A tryptophan on a helix near the C-terminus is the most distinctive residue of this site on a DUF523 domain-containing protein from the Bacteroidota/Chlorobiota group. The site also offers tyrosines, other nonpolar side chains and charges of both signs.

Target sequence: MTDKDYLNNLRSPTIDNPLRILMSSCLAGTTCGYDGTSYGEYPSALKLLTYDNVKVAKFCPEDFSFGTPREMCDIHGGTGLDVLSGKAKVLTESGVDWTEGMIKASIKMLEFAQTEKIEIAVMMDTSGACGSQVIYDGNRFSENKKYQIGMGVCAAQLVKNGFKVISQRDIASLEIIYSKIDSTHILKNDFKDHHETDWYRNYFKS

Starting minibinder, 71 residues: RKLKIKKGSLLEKKIEELRKENPKEWEELVEYFEKHILPKKKNDEEALEFFADMVYYYLGLDVYEDDFELV

Predicted starting complex, target first:
Amino acid sequence: MTDKDYLNNLRSPTIDNPLRILMSSCLAGTTCGYDGTSYGEYPSALKLLTYDNVKVAKFCPEDFSFGTPREMCDIHGGTGLDVLSGKAKVLTESGVDWTEGMIKASIKMLEFAQTEKIEIAVMMDTSGACGSQVIYDGNRFSENKKYQIGMGVCAAQLVKNGFKVISQRDIASLEIIYSKIDSTHILKNDFKDHHETDWYRNYFKS
Amino acid sequence: RKLKIKKGSLLEKKIEELRKENPKEWEELVEYFEKHILPKKKNDEEALEFFADMVYYYLGLDVYEDDFELV
């Protein structure tokens, strides 16, 4: 079952029974970015907040474990799945090992998602916590900055436990969600999810 | 600082075409970013990721932070 099959089968929510969405707090304009700022008000994510038949639950896993402000961190030696299985580490820019804290944050985010009965999580590519399709491979500030295909630690924890996770870059998927929320929304087929983009296909030769 | 299309980037030509086909929309997007988004960001790469999302959302082209620079 593809992610788009899941989204196409979503219920049409009502004000009395809203669609329950988990959103990374940084996407929603909360000041929990690593440097004490928000990531801003991503238009694709903020549109979901305007609907009265959508309930958005916000969570920032990195703020939970490491506070704000904090050092930037990335996954070293694999993906978020590899961190959860003990094969990779989460290191800060200065080399401090935050692996244990990130795993704890992923568990807390999972518990939050279960308590809120989340139907979809909208999270941030290319975050080492929240990336769903693309993350950095090692320190993002190094001379050899690279992307890899994979999930962040928290996104991996959610997906392993049956939650559907998309990113702010999954515009085709967001359009499907809009069409479920708003019966007047005209679905356009010229948008792409992150892994369908020319950038992704060219960078990863897929 | 100012948003520039990075010379030699993967999508430079496609972005230049988008700009030429949508000059007013492009100018408005860049102005909004520089005025309202960039001053709130302390990390240039995250600012450029945000700009890439604006291009995706408003103009429909799949671009990345690596296609742009701040000068």
């Amino acid at each position: 079952m593809t992610d788009k099959d899941y989204l196409n089968n979503l219920r049409s929510p009502t004000i009395d029974n809203p669609l329950r969405i988990l959103m990374s707090s940084c996407l929603a304009g909360t000041t929990c970015g690593y440097d004490g700022t928000s990531y801003g008000e991503y238009p694709s994510a903020l549109k979901l907040l305007t609907y009265d038949n959508v309930k958005v639950a916000k969570f920032c896993p990195e703020d939970f474990s490491f506070g704000t402000p904090r050092e930037m961190c990335d996954i070293h030696g694999g993906t978020g799945l590899d961190v959860l299985s003990g094969k990779a580490k989460v290191l800060t820019e200065s080399g401090v090992d935050w692996t244990e804290g990130m795993i704890k944050a992923s568990i807390k985010m999972l518990e939050f998602a279960q308590t809120e009965k989340i139907e979809i999580a909208v999270m941030m590519d290319t975050s080492g916590a929240c990336g769903s399709q693309v993350i950095y491979d090692g320190n993002r500030f190094s001379e050899n900055k690279k992307y890899q295909i994979g999930m962040g630690v928290c996104a991996a924890q959610l997906v392993k436990n049956g939650f559907k996770v998309i990113s702010q870059r999954d515009i085709a998927s967001l359009e499907i969600i809009y069409s479920k929320i708003d019966s007047t929304h005209i679905l356009k087929n010229d948008f792409k999810d992150h892994h369908e983009t020319d950038w992704y296909r060219n960078y990863f030769k897929s | 600082r100012k948003l520039k299309i990075k010379k030699g980037s993967l999508l430079e030509k496609k972005i230049e075409e988008l700009r030429k086909e949508n000059p007013k929309e492009w100018e408005e997007l860049v102005e909004y970013f520089e005025k309202h988004i960039l001053p709130k960001k302390k990390n240039d790469e995250e600012a450029l990721e945000f700009f890439a999302d604006m291009v995706y959302y408003y103009l429909g082209l799949d671009v990345y932070e690596d296609d742009f620079e701040l000068v």

Every structure here, and every gain, loss or tie in binding, is computed rather than measured. Each mutant carries a substitution in the binder and is compared with the working design, the best one so far.

Problem: The claim is that Val63Ser binds better than the starting design. Agree or disagree?

Solution: Disagree; it is predicted to bind worse. Loop residue Val63 hydrogen-bonds to target Arg169 through its backbone, which serine could also do, yet the mutant has no reliable placement. Valine's branching may help shape the loop.

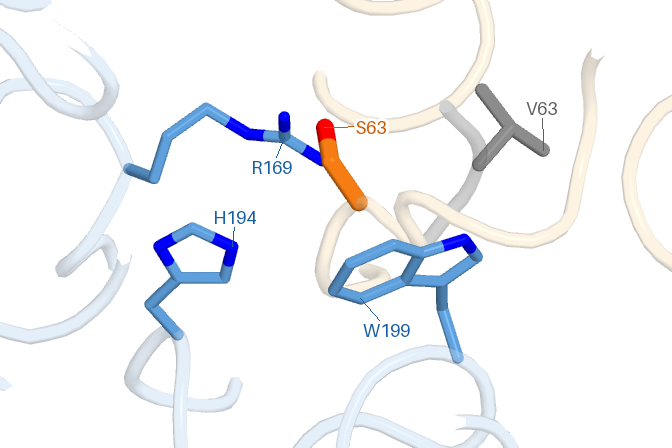
Val63Ser laid onto the earlier pose, with the old side chain gray, the new one orange, and target Arg169, His194 and Trp199 blue. Dashes in these pictures mark polar contacts in a single prediction; only those that persist from model to model count as bonds in the text.

Problem: Is it true that Leu11Phe would leave binding unaffected?

Solution: Yes, predicted binding is essentially unaffected. The loop leucine only grazes target Trp199, whereas phenylalanine rests against both Asp198 and Trp199. The added contact brings no clear benefit, so leucine stays.

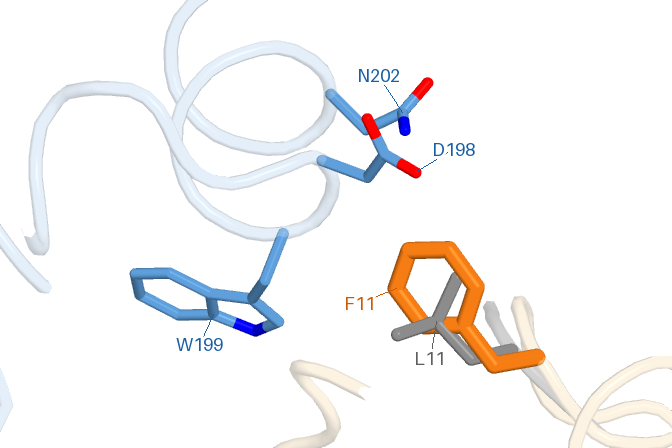
Leu11Phe beside target Asp198, Trp199 and Asn202.

Problem: Does Phe50Val give better affinity than the working design has?

Solution: Yes, better predicted affinity, and it is carried forward. In helix 3, phenylalanine lies along the target loop from Tyr39 to Tyr42, while valine touches only Tyr42. Binder Ile37 now meets target Glu41, and binder Asp53 and Met54 reach target Pro43, although some polar links elsewhere disappear. Removing the bulky ring may let the helix settle better.

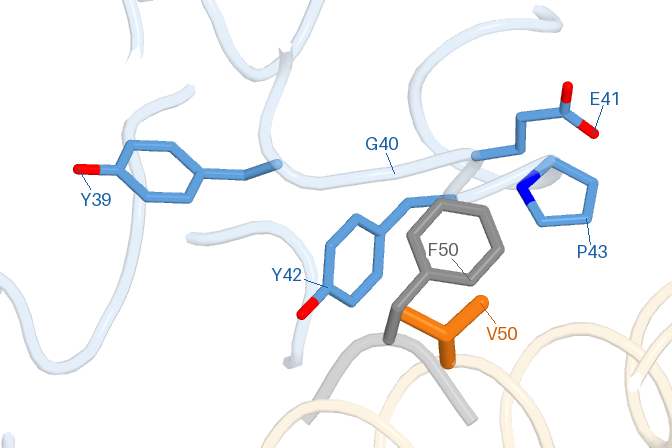
Phe50Val with the target stretch from Tyr39 to Pro43.

Problem: Tyr64Leu: good idea or bad idea for binding?

Solution: Bad idea; modelled binding drops. This loop tyrosine leans on target Thr197, and with leucine the binder finds no dependable position. A shorter side chain without ring or hydroxyl may fit this surface poorly.

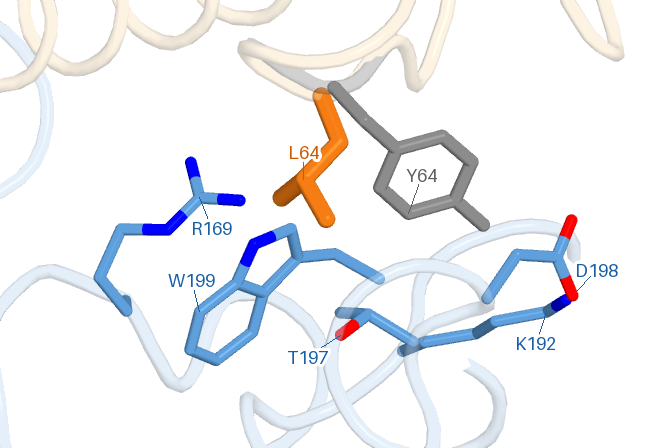
Tyr64Leu overlaid on the earlier pose, near target Thr197, Asp198 and Trp199.

Problem: Tyr56Ile makes a better binder than the working design. Agree or disagree?

Solution: Disagree; the two are predicted to be about equal, and tyrosine stays. From helix 3, Tyr56 contacts target Ser44, Ile171 and Phe191 and hydrogen-bonds to Glu175. Isoleucine keeps only Ile171. The binder shifts, losing some contact with target Pro43 and Ser44 but gaining salt bridges to Asp198 and Glu41, which may compensate.

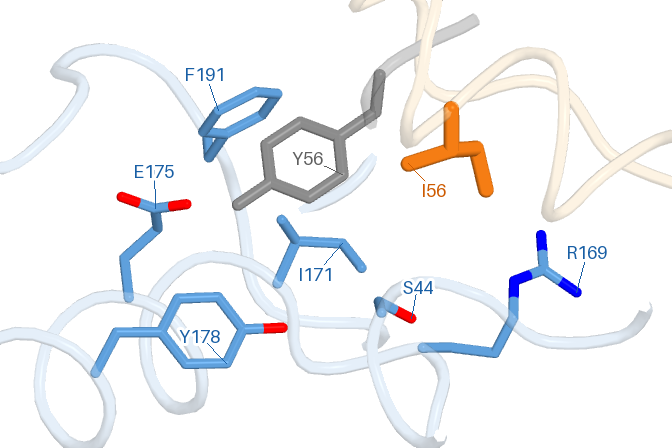
Tyr56Ile among target Ser44, Ile171, Glu175 and Phe191.

Problem: Would Asp53Leu leave binding to the target unchanged?

Solution: No, binding is expected to drop. Asp53, in helix 3, sits against target Tyr42 and Pro43 and hydrogen-bonds to both the backbone and side chain of Ser44. Leucine's side chain cannot form those bonds, a likely reason the mutant yields no trustworthy complex.

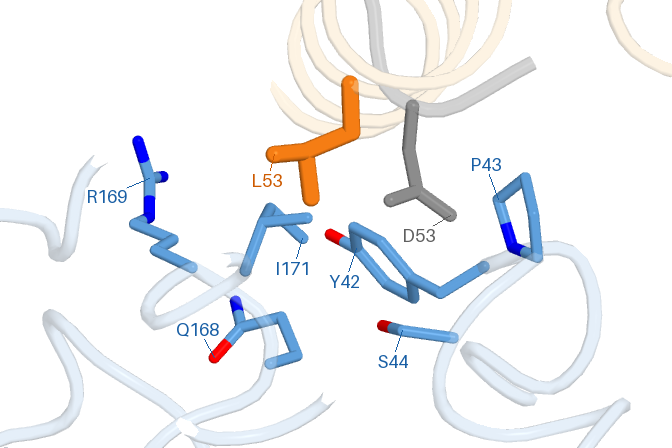
Asp53Leu with target Tyr42, Pro43 and Ser44.

Problem: Does Asp62Tyr improve on the working design's affinity?

Solution: No, computed affinity is poorer. The loop aspartate touches target Phe191, whereas tyrosine lies against Ile171 and Thr197. The rigid ring may suit this spot badly, though the contacts alone do not explain the loss.

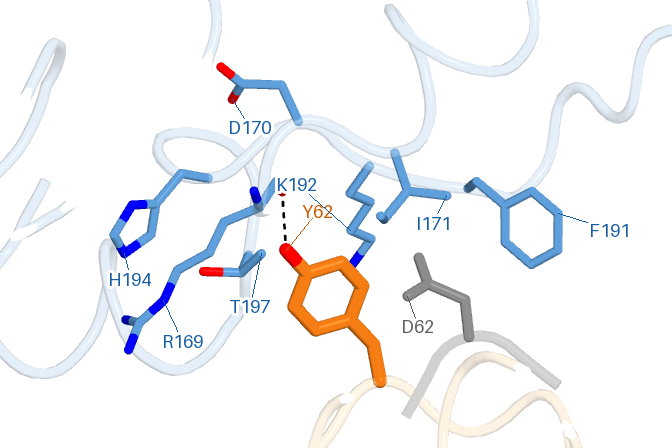
Asp62Tyr near target Ile171, Phe191 and Thr197.

Problem: Is Glu45Asp a good idea or a bad one for binding?

Solution: A good idea; predicted affinity rises, and Asp45 joins the working design. Either acid at this helix 3 position forms a salt bridge with target Lys145, so the contacts show no cause. Perhaps the shorter side chain gives up less freedom in making the same pair.

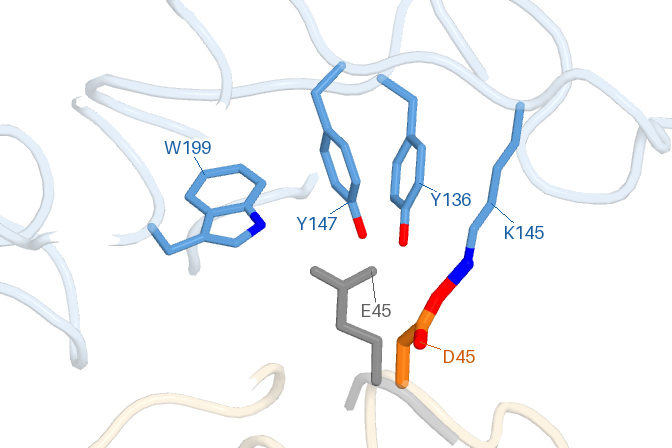
Glu45Asp beside target Tyr136, Lys145 and Tyr147.

Problem: The Tyr57Val mutant binds better than the working design. Agree or disagree?

Solution: Disagree; it is predicted to bind far worse. Tyr57 extends from helix 3 across target Pro43, Ser44 and Lys47, and the mutant cannot be placed with confidence. Valine is probably too short to cover that patch, and it is also a weak helix former.

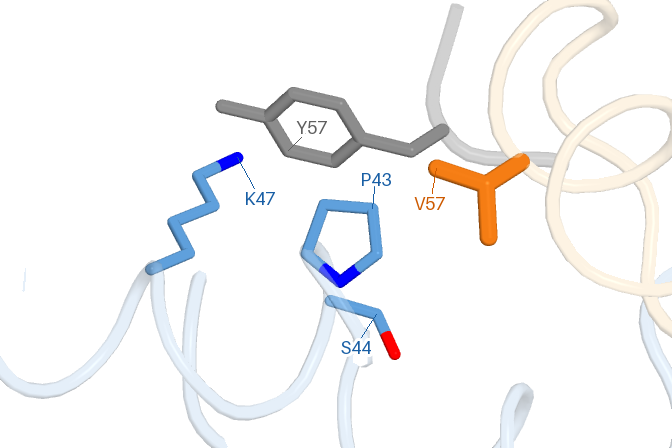
Tyr57Val superimposed on the earlier pose, with target Pro43, Ser44 and Lys47.

Problem: Is it true that Glu65Pro would make no difference to binding?

Solution: No, predicted binding rises greatly, and the substitution is kept. The loop glutamate's salt bridge with target Arg169 gives way to proline resting on that residue. Next door, binder Tyr64 gains contact with target Thr197 and a hydrogen bond to the Asp198 backbone, while binder Leu10 reaches target Trp199. Proline restricts the backbone and may hold the loop in a useful shape, outweighing contacts lost by binder Glu49 and Val50.

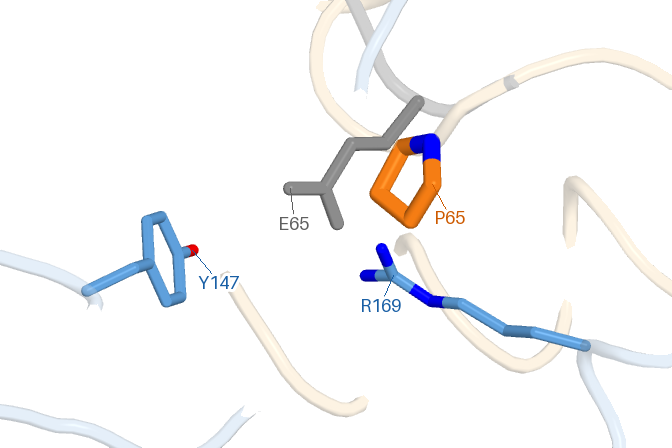
Glu65Pro with target Tyr147 and Arg169.

Problem: Does Lys40Asn give this binder higher affinity?

Solution: No, modelled affinity is about equal, so lysine remains. From helix 2, lysine merely brushes target Thr37 and Glu41 in this comparison, and asparagine brushes Asp35 and Thr37. Little seems to depend on either.

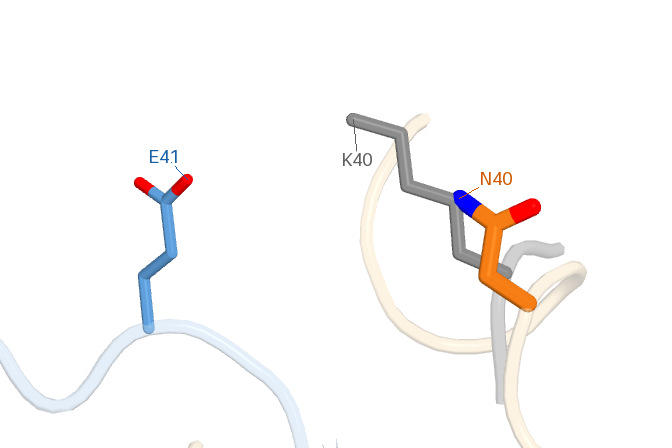
Lys40Asn near target Glu41.

Problem: How about Asp45Tyr: good or bad for binding?

Solution: Bad; predicted binding drops sharply. Tyrosine lies against target Lys145 and Tyr147 and hydrogen-bonds to the latter, but the salt bridge is gone. The binder shifts, making new contacts while giving up others at target Tyr42, Pro43 and Gln168. Lost charge and added bulk may both be responsible.

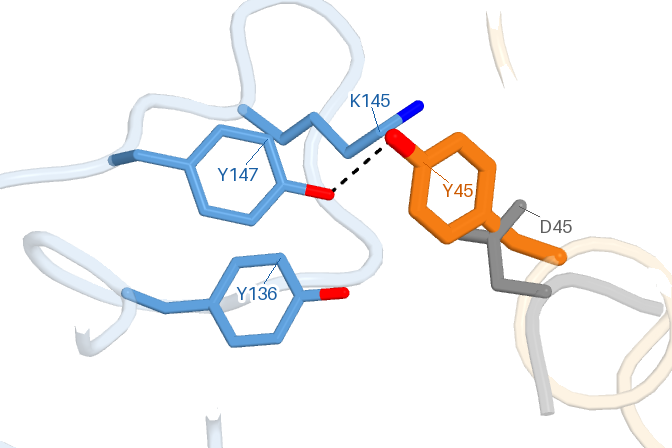
Asp45Tyr among target Tyr136, Lys145 and Tyr147.

Problem: Tyr56Gln outperforms the working design as a binder. Agree or disagree?

Solution: Disagree; computed binding is far worse. Glutamine scarcely reaches target Ile171 and Phe191 and lacks tyrosine's hydrogen bond to Glu175. Binder Asp62 also loses its hold on that nonpolar pair. Since isoleucine is tolerated in an earlier working design, hydrophobic contact probably matters more here than the hydrogen bond.

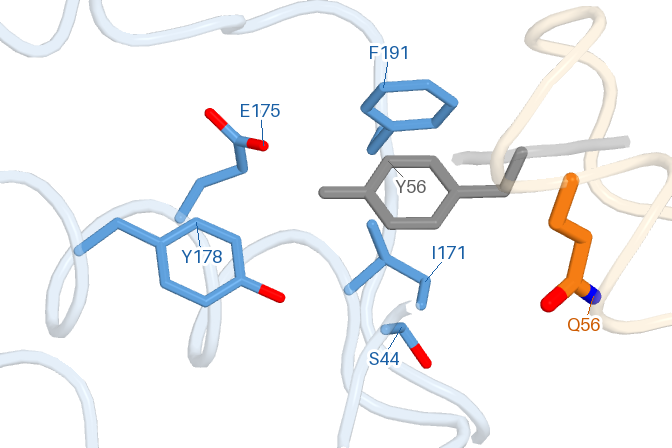
Tyr56Gln with target Ile171, Glu175 and Phe191.

Problem: With Asp45 and Pro65 now in the binder, would Tyr64Leu leave binding unaffected?

Solution: No, binding is predicted to fall steeply. Tyrosine contacts target Thr197 and Trp199 and hydrogen-bonds to the Asp198 backbone. Leucine touches Tyr147 and Trp199 without that bond. The binder moves, and despite new salt bridges elsewhere, its Glu49 loses links to target Gln168 and Arg169. Both leucine mutants suggest that tyrosine helps anchor the loop.

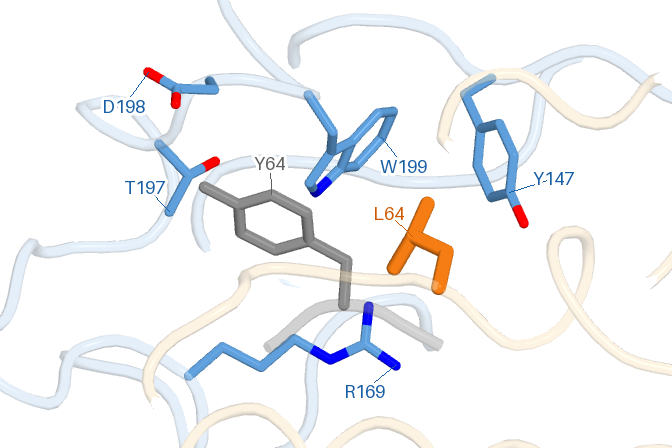
Tyr64Leu beside target Tyr147, Thr197, Asp198 and Trp199.

Problem: Does Asp62Gln bring better affinity than the working design has?

Solution: Yes, predicted affinity is better, and Gln62 is adopted. Glutamine keeps the aspartate's contacts with target Ile171 and Phe191 and adds a hydrogen bond to the Lys192 backbone. Binder Glu49 also gains packing against target Gln168 and Arg169. A flexible, neutral amide may suit this partly nonpolar spot better than a charge or a large ring.

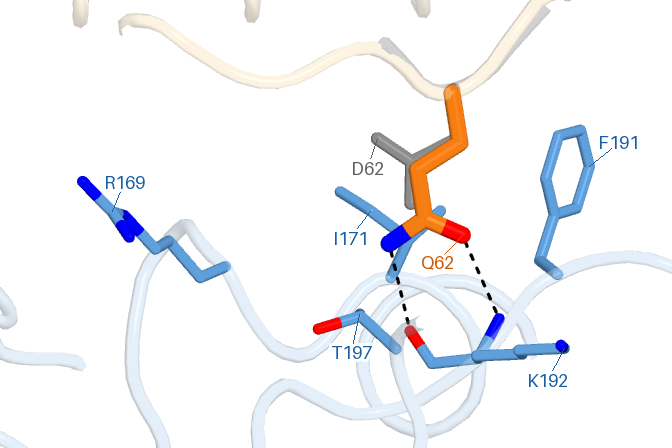
Asp62Gln near target Ile171, Phe191 and Lys192.

Problem: Val50Glu: good idea or bad idea for binding?

Solution: Neither, really; modelled binding holds steady, and valine stays. Glutamate keeps the contact with target Tyr42, adds Gly40 and Glu41, and hydrogen-bonds to the Glu41 backbone. The cost of partly burying a charge may cancel those gains.

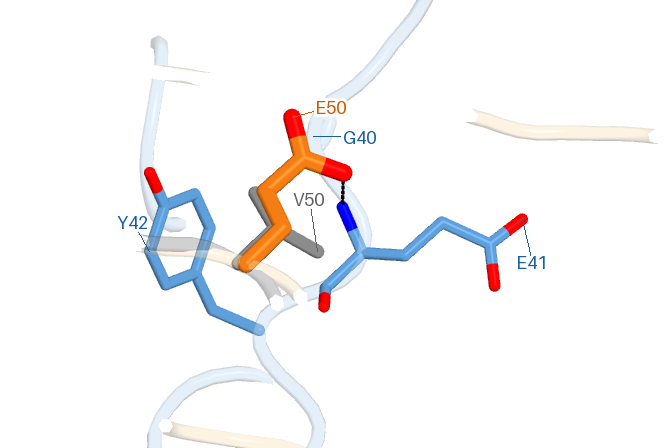
Val50Glu with target Gly40, Glu41 and Tyr42.

Problem: Lys42Trp is a better binder than the working design. Agree or disagree?

Solution: Disagree; it is predicted to be about equal and is not kept. The loop lysine has no lasting contact with the target. Tryptophan rests on target Tyr34 and Asp35, and its backbone hydrogen-bonds to Asp35. However, binder Glu46 ends up near that same acid, and repulsion may offset the benefit.

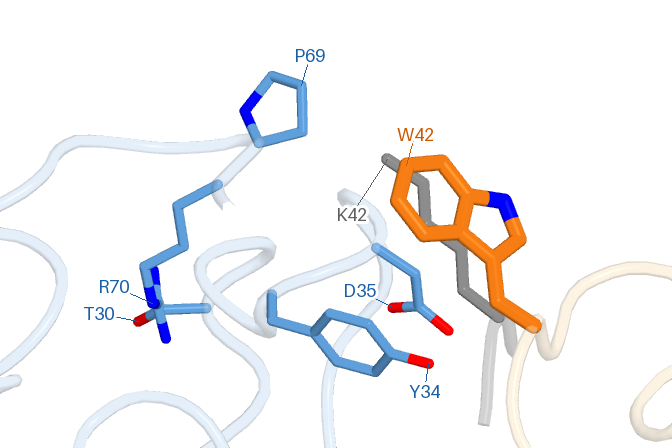
Lys42Trp beside target Tyr34 and Asp35.

The best design overall is Glu45Asp/Phe50Val/Asp62Gln/Glu65Pro. It is predicted to bind far better than the start, and its interface is modelled with confidence.

Final sequence: RKLKIKKGSLLEKKIEELRKENPKEWEELVEYFEKHILPKKKNDDEALEVFADMVYYYLGLQVYPDDFELV

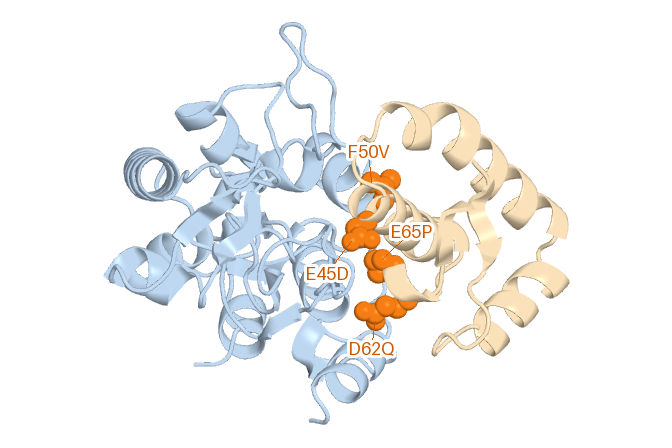
The final complex, with the target pale blue, the binder pale orange, and the Glu45Asp/Phe50Val/Asp62Gln/Glu65Pro side chains as orange spheres.

Against this target, the predictions favor an interface carried by the binder's helix 3 and the loop after it. On the helix, they favor a short acid at 45 for target Lys145, valine or glutamate over phenylalanine at 50, and aspartate at 53 to hydrogen-bond with target Ser44. Position 56 does best with tyrosine or isoleucine against target Ile171, and 57 with tyrosine spanning target Pro43, Ser44 and Lys47. In the loop, they favor glutamine at 62 for the target's Lys192 backbone, valine at 63, tyrosine at 64 against target Thr197 to Trp199, and proline at 65 beside target Arg169.

They disfavor tyrosine at 45 or 62, leucine at 53 or 64, glutamine at 56, valine at 57 and serine at 63. Larger aromatic side chains at binder positions 11 and 42 add contact without improving predicted binding, so the fit of the central positions appears to matter more than a wider footprint.